# Reshaping an antibody interface against a phage connector protein

The target is a phage gp6-like head-tail connector protein from Bacillota, possibly a single domain of it.

Target sequence: MTDLVKVKKDFITLSSLSEEEAGKYESLIYMETEYINSLLKNDGDENKNTVVFLCAARAYYQYVLTNQSEGITSFKAGDVSYSIDTSSNLENAKAICNFAFEQCTSLIKDKGFAFEAV

Starting antibody Fv: VH: EVQLQQSGPGLVKPSQTLSLTCAISGDSNSIKFSLYNWIRQSPSRGLEWLGRTFLIYSGFNDYAVSVKSRITINPDTSKNQFSLQLNSVTPEDTAVYYCARNPLLLSGPNLGFGLDVWGQGTMVTVSS VL: QAVVTQPASVSGSPGQSITISCTGTSSDVGRFDYVSWYQQHPGKAPKLIIYEVSKRPSGISYRFSGSKSGNTASLTISGLQAEDEANYYCSSGRGYGSFGGGTKVTVL

Predicted structure:
Amino acid sequence: MTDLVKVKKDFITLSSLSEEEAGKYESLIYMETEYINSLLKNDGDENKNTVVFLCAARAYYQYVLTNQSEGITSFKAGDVSYSIDTSSNLENAKAICNFAFEQCTSLIKDKGFAFEAV
Amino acid sequence: EVQLQQSGPGLVKPSQTLSLTCAISGDSNSIKFSLYNWIRQSPSRGLEWLGRTFLIYSGFNDYAVSVKSRITINPDTSKNQFSLQLNSVTPEDTAVYYCARNPLLLSGPNLGFGLDVWGQGTMVTVSS
Amino acid sequence: QAVVTQPASVSGSPGQSITISCTGTSSDVGRFDYVSWYQQHPGKAPKLIIYEVSKRPSGISYRFSGSKSGNTASLTISGLQAEDEANYYCSSGRGYGSFGGGTKVTVL
């Protein structure tokens, strides 16, 4: 059985949320953890630290998607370009998920579906 | 902008432990979402990758086979630092040691390698 | 681990173009686009000038370009200048950083 306390701890580290704020995402953490567990080749691997971190990284990606509405700066008339910091946060979240998944590929039945298509 | 600042002694006796620290400064997200590496350079070996850490999760540490039995890299997230310890040094460990950053964004989905920020270098001599 | 080979030296006159090769195998340079290039002046740390075969980090002159054909990656320096005199290293490798032996560029 996955130690959801460890997953939440890694989620807090990734998100920089307070413990109280991170508590709002326990259902998200649970759902992503159950998804990853359904993909594991062998029982018992759900407690490997790399799998725990992958669960947290996926929850963090969904957290960023849910909260990205603040990232778009308004556009002004003329030739003004705006930086959109949300794409940087989203690309960081994608990058950590891809990295974490790569560390787990030998443990996962279906290695083709975590954030590979963009 | 991320910057790397190295510290540690430049002279180590044979059979002792070489210990270096790399301090990271910059914005929180750039620091957090990067791999941090130790590389050394000598005239006989050129540039040699030693190992890496992920600052916020040491479970992704990886080490070069040539030093794997003697090396430890420790991240310290609270100080935005990471360290190198190389045990049982010999004169062949004499080199300039560098820390360097590989942002995960440069790694891409296939985990490429690109060291975009380097520390200043520390000359370490292993001698009696 | 992948081992890549570079020429020991290359020279050129100011204003000319030079090319440095980085030869690997079909399982590293020939398979993945993970080639990066570093410039190192004497007494200084290496500096990233090309990543992912042909991409330049912010602040790197367009005079530096990268390409790959088969198992060989190439760094081209166009409009050669005195400050380009340095050692140049290629790296190919997935997550491990495997460096070539370096190429000394001399500006005549």

The site is mostly helical, with the target's hydrophobic Leu14, Phe53, Ile96 and Phe99 among polar residues such as Asn49, Thr50 and Asn92. Antibody residues carry H: for the heavy chain or L: for the light chain, and target residues have no prefix. Numbering is sequential along each chain. All structures and binding outcomes here are computational estimates, and none has been measured.

## Step 1: Across the heavy-chain loops

Together, H:Leu35→Ala, H:Tyr57→Arg and H:Pro109→Ala appear to impair predicted binding severely. In the starting design, H:Leu35 touches Phe99, H:Pro109 grazes Asn98, and H:Tyr57 lies against Phe53 while hydrogen-bonding to the backbone of Asn49 and Thr50. The variant cannot be placed reliably. Lost hydrophobic contact is a plausible cause, but no single mutation can be blamed. The starting design remains the current lead.

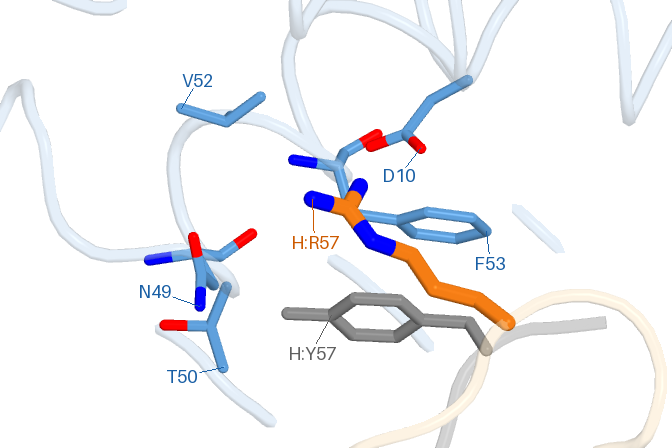
H:Tyr57→Arg is overlaid on the earlier pose near Asn49, Thr50 and Phe53, with the old side chain gray, the new one orange and target residues blue. These views use one predicted model apiece and draw its polar contacts as dashes; the discussion ignores those that don't recur across predictions.

## Step 2: Proline in CDR-H2

For H:Ile56→Pro, the predicted result is a large loss of binding relative to the current lead. Isoleucine rests against Thr13 and Leu14, whereas the proline variant has no dependable pose. Proline restricts the backbone, which this loop may tolerate poorly in its present surroundings.

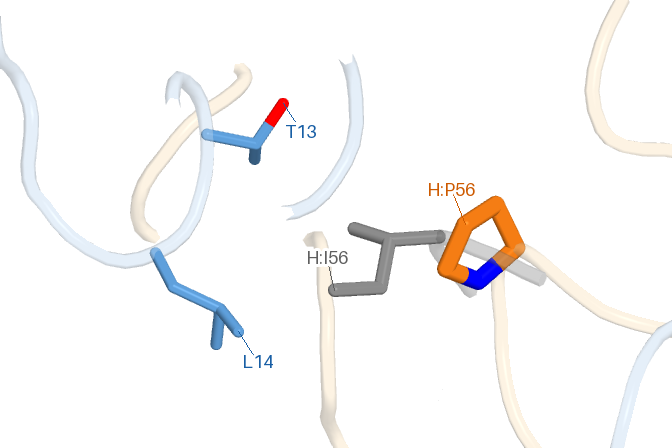
H:Ile56→Pro is shown beside Thr13 and Leu14.

## Step 3: Changes in CDR-H1 and CDR-H3

With H:Phe33→Ile, H:Leu35→Asn and H:Leu104→Arg present, the antibody's hold is expected to loosen sharply. In the current lead, H:Phe33 meets Tyr60, Asn92 and Ile96, both leucines meet Phe99, and H:Leu104 also reaches Ile96. The new contacts are uncertain, though polar replacements probably suit this greasy patch poorly.

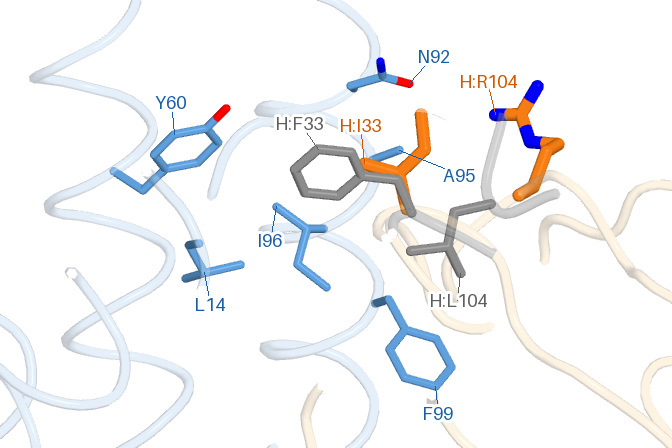
H:Phe33→Ile and H:Leu104→Arg are overlaid on the earlier pose near Tyr60, Asn92, Ile96 and Phe99.

## Step 4: Changes in CDR-H2 and CDR-H3

The computed verdict on H:Phe54→Glu, H:Leu104→Val and H:Leu111→Tyr is strongly detrimental. Beforehand, H:Phe54 sits against Phe53 and Ile96, and H:Leu111 against Phe99 and Glu102. No convincing complex emerges afterward. A charge beside Phe53, a shorter reach toward Ile96 or a bulkier ring near Phe99 could each contribute.

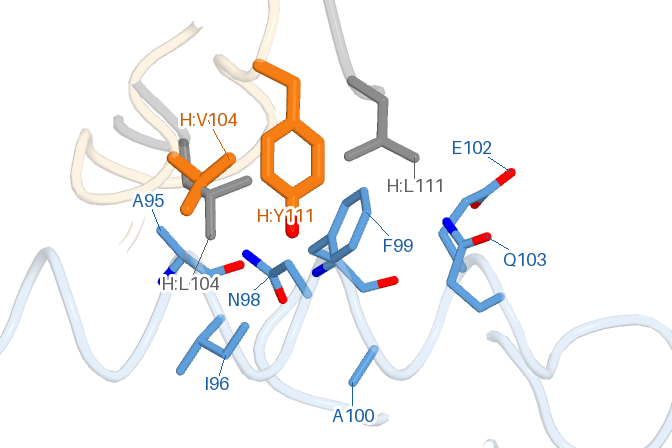
H:Leu111→Tyr and H:Leu104→Val are overlaid on the earlier pose near Ile96, Phe99 and Glu102.

## Step 5: Isoleucine in CDR-H1

With H:Phe33→Ile alone, affinity is estimated to be far below that of the current lead. The ring that meets Tyr60, Asn92 and Ile96 gives way to a side chain branched close to the backbone, and the pose becomes uncertain. Both residues are hydrophobic, so shape may be the difficulty.

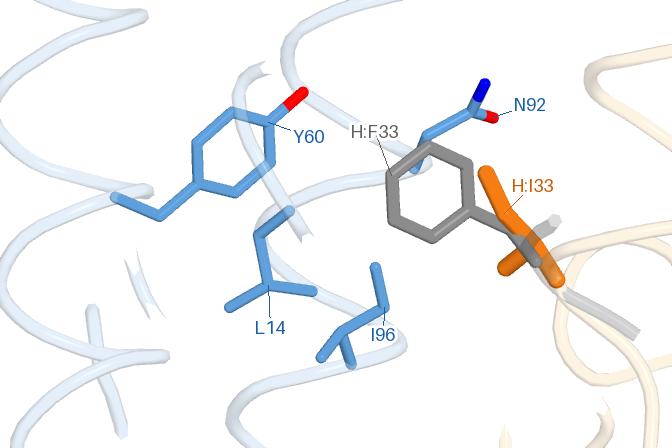
H:Phe33→Ile is shown with Leu14, Tyr60, Asn92 and Ile96.

## Step 6: Arginine in CDR-H3

There is reason to expect that H:Leu104→Arg alone makes binding much weaker. Leucine covers Ile96 and Phe99, which offer nothing to offset the burial of a charge. That is a likely explanation, although arginine's contacts are unresolved. Two of the mutations from step 3 are thus each damaging on their own.

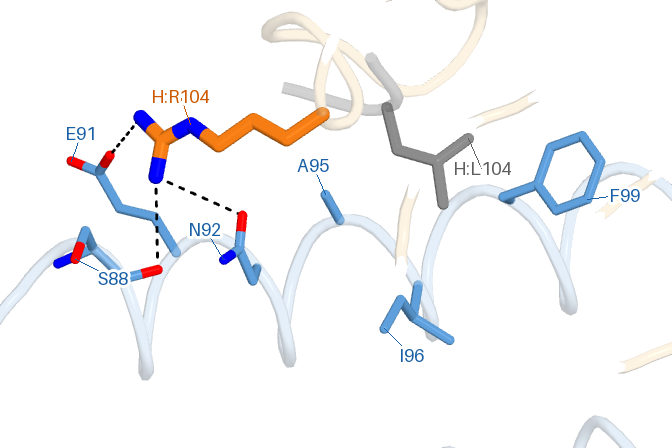
H:Leu104→Arg is shown with Asn92, Ala95, Ile96 and Phe99.

## Step 7: Glutamate, serine and proline

Combining H:Phe33→Glu, H:Leu106→Ser and H:Leu111→Pro appears to weaken modelled binding greatly. H:Leu106 has no consistent target contact to lose, and the variant has no trustworthy pose. An acid near Ile96 or a proline constraining CDR-H3 might be responsible.

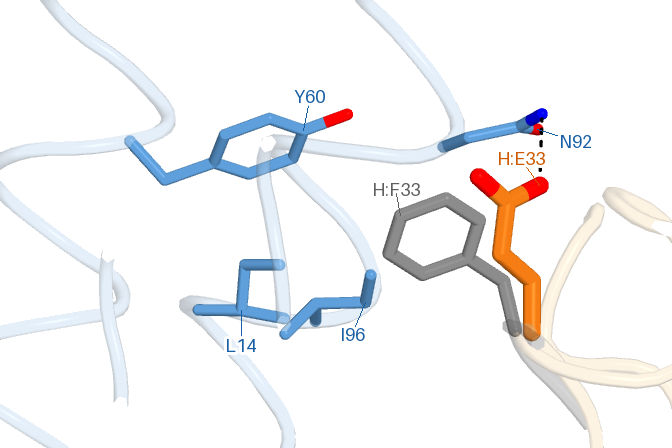
H:Phe33→Glu is shown with Leu14, Tyr60, Asn92 and Ile96.

## Step 8: Valine, methionine and arginine

For H:Phe54→Val, H:Phe60→Met and H:Leu111→Arg, the computed result is a steep loss of binding. In the current lead, H:Phe60 of CDR-H2 spans Thr50, Phe53, Phe99, Ala100 and Gln103, sharing Phe53 with H:Phe54. Removing both rings plausibly undoes an aromatic cluster, but the arginine may also matter, and the new arrangement is unclear.

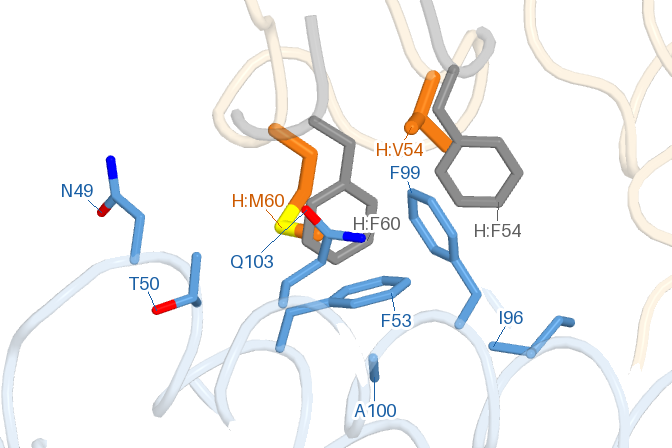
H:Phe60→Met and H:Phe54→Val are shown with Thr50, Phe53, Ile96 and Phe99.

## Step 9: Glutamate in CDR-H1

Once H:Leu35→Glu is present, the antibody's grip is predicted to slacken greatly. Leucine offers Phe99 a nonpolar surface, while glutamate would have to shed water to sit there. With no reliable pose for the variant, this cost remains an inference.

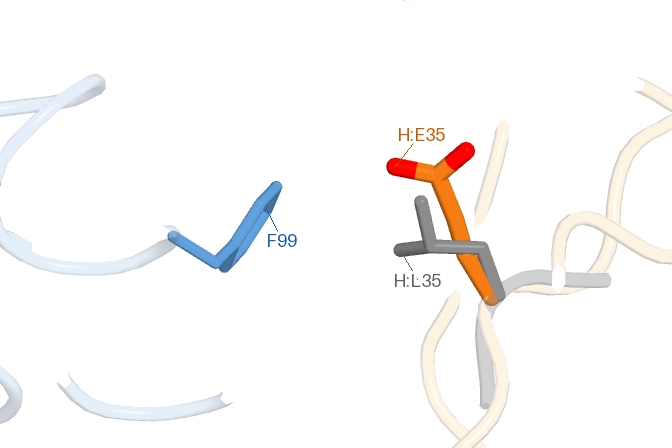
H:Leu35→Glu is shown beside Phe99.

## Step 10: Asparagine, isoleucine and histidine

The predicted verdict on H:Phe33→Asn, H:Phe60→Ile and H:Pro109→His is heavily detrimental. Two rings with broad target contacts disappear, along with the proline that skims Asn98. The replacements cannot be located with confidence, nor their effects separated. The starting design is still the current lead.

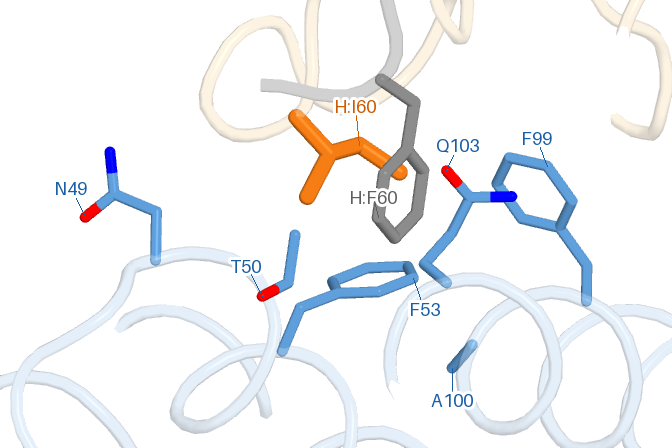
H:Phe60→Ile is shown with Thr50, Phe53, Phe99, Ala100 and Gln103.

## Step 11: Alanine, serine and glycine

With H:Phe33→Ala, H:Leu106→Ser and H:Leu111→Gly, affinity is estimated to be higher than that of the current lead, and all three mutations are carried forward.

H:Ala33 keeps contact with Asn92 and Ile96 but gives up Tyr60. H:Gly111 loses the leucine's contacts with Phe99 and Glu102, and H:Ser106, like its predecessor, makes no lasting contact. The gains lie elsewhere, as H:Ile56 now reaches Phe53 and H:Leu104 reaches Ala95.

Smaller side chains, perhaps helped by glycine's flexibility, may let the loops settle more snugly. Step 7 shares H:Leu106→Ser, so the different result traces to the choices at H:33 and H:111, although no one mutation can be credited with the gain.

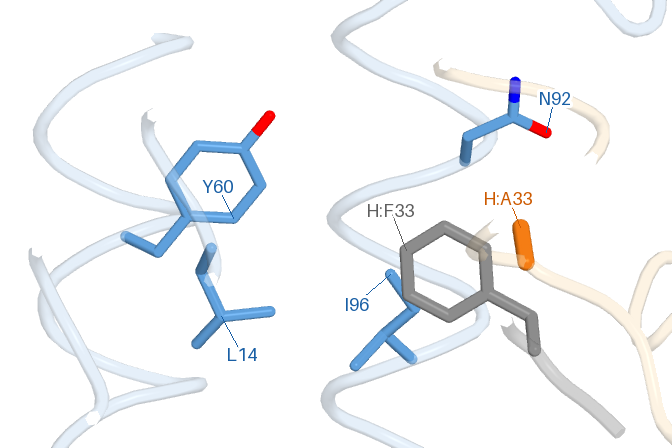
H:Phe33→Ala is shown with Leu14, Tyr60, Asn92 and Ile96.

## Step 12: Proline in CDR-H2 again

In this background, H:Ile56→Pro is expected to make binding stronger, and it joins the current lead. Proline retains Leu14 and Phe53 but lets go of Thr13, and the pose shifts. H:Phe54 gains Phe99 and H:Leu105 picks up Asn92, a contact also seen at the start, while H:Tyr57 loses its hydrogen bond to the Asn49 backbone.

The same mutation is very damaging in step 2, so its effect depends on the changes from step 11. Those may leave room for a pose that a stiffer CDR-H2 can adopt.

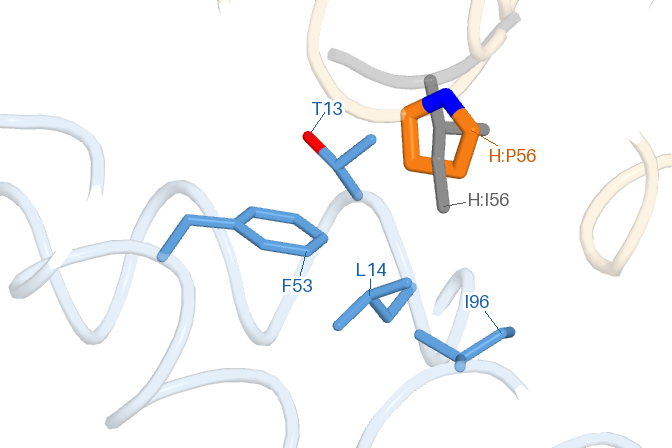
H:Ile56→Pro is shown with Thr13, Leu14, Phe53 and Ile96.

## Step 13: Aspartate in CDR-H2

H:Phe54→Asp appears to impair predicted binding drastically, and the current lead stands. The ring now nestles among Phe53, Ile96 and Phe99, whereas the variant yields no credible pose. A short, charged aspartate probably leaves a gap and is costly to bury.

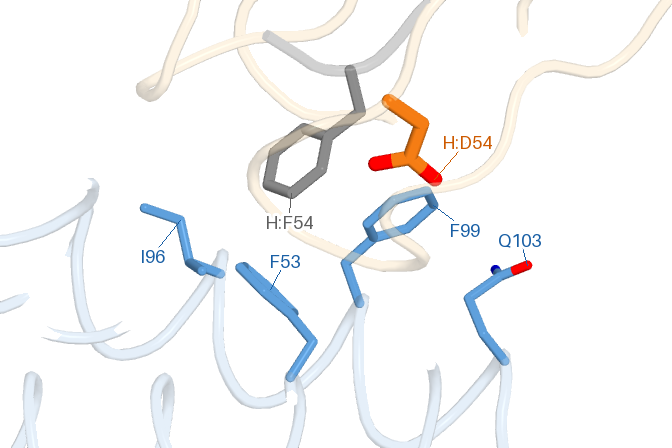
H:Phe54→Asp is overlaid on the earlier pose near Phe53, Ile96 and Phe99.

## Step 14: Three changes within CDR-H2

For H:Phe54→Trp, H:Pro56→Ile and H:Phe60→Val, the modelled result is a large loss of binding, so none is kept. All three positions touch Phe53 in the current lead, and their new contacts cannot be established. Tryptophan may crowd the site and valine may underfill it, while isoleucine reverses the favorable change of step 12.

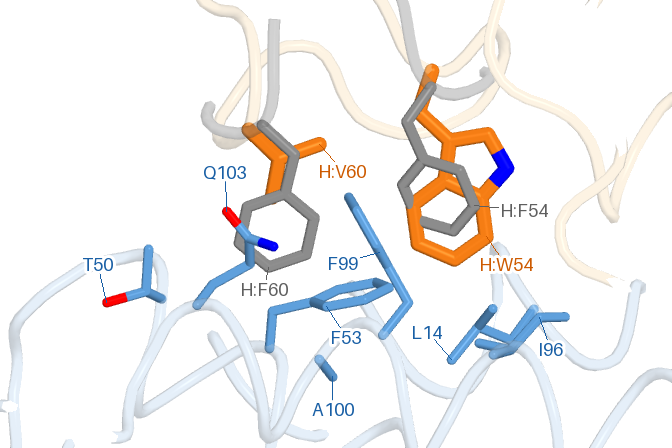
H:Phe60→Val and H:Phe54→Trp are shown with Thr50, Phe53, Ile96 and Phe99.

## The resulting design

The best design carries H:Phe33→Ala, H:Ile56→Pro, H:Leu106→Ser and H:Leu111→Gly. Its predicted binding is far better than that of the starting design, and its interface is modelled with moderate confidence.

Final sequence: VH: EVQLQQSGPGLVKPSQTLSLTCAISGDSNSIKASLYNWIRQSPSRGLEWLGRTFLPYSGFNDYAVSVKSRITINPDTSKNQFSLQLNSVTPEDTAVYYCARNPLLSSGPNGGFGLDVWGQGTMVTVSS VL: QAVVTQPASVSGSPGQSITISCTGTSSDVGRFDYVSWYQQHPGKAPKLIIYEVSKRPSGISYRFSGSKSGNTASLTISGLQAEDEANYYCSSGRGYGSFGGGTKVTVL

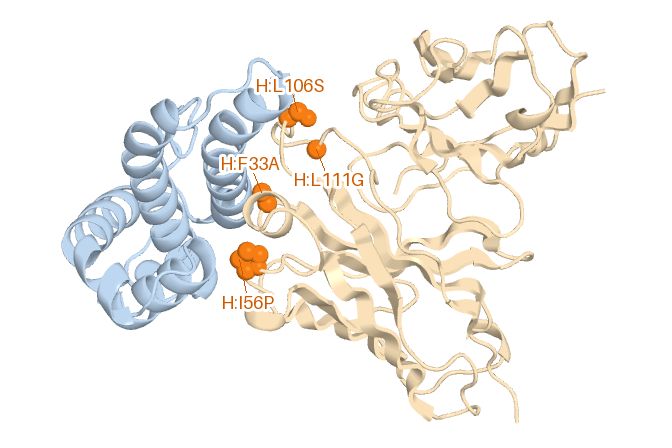
The final complex shows the target in pale blue and the antibody in pale orange, with side chains that differ from the start as orange spheres.

## What this target wants from a binder

The predictions favor a hydrophobic heavy-chain surface over Phe53, Ile96 and Phe99. Phenylalanines at H:54 and H:60 and leucines at H:35 and H:104 supply it, although H:60 is only ever changed alongside other positions. Around them, H:Asn29 hydrogen-bonds to Asn89, H:Lys32 to Ser16 and the backbone of Thr13 and Leu14, and H:Tyr57 to the backbone of Thr50. The initial salt bridge between L:Arg94 and Glu102 is absent from the final interface.

The predictions also favor small residues at H:33, H:106 and H:111 as a set, and proline at H:56 once that set is present. They disfavor charge against the hydrophobic patch, as seen separately at H:35, H:54 and H:104, and isoleucine in place of H:Phe33. The preferred binder keeps its nonpolar center and appears to give the surrounding loops room to fit.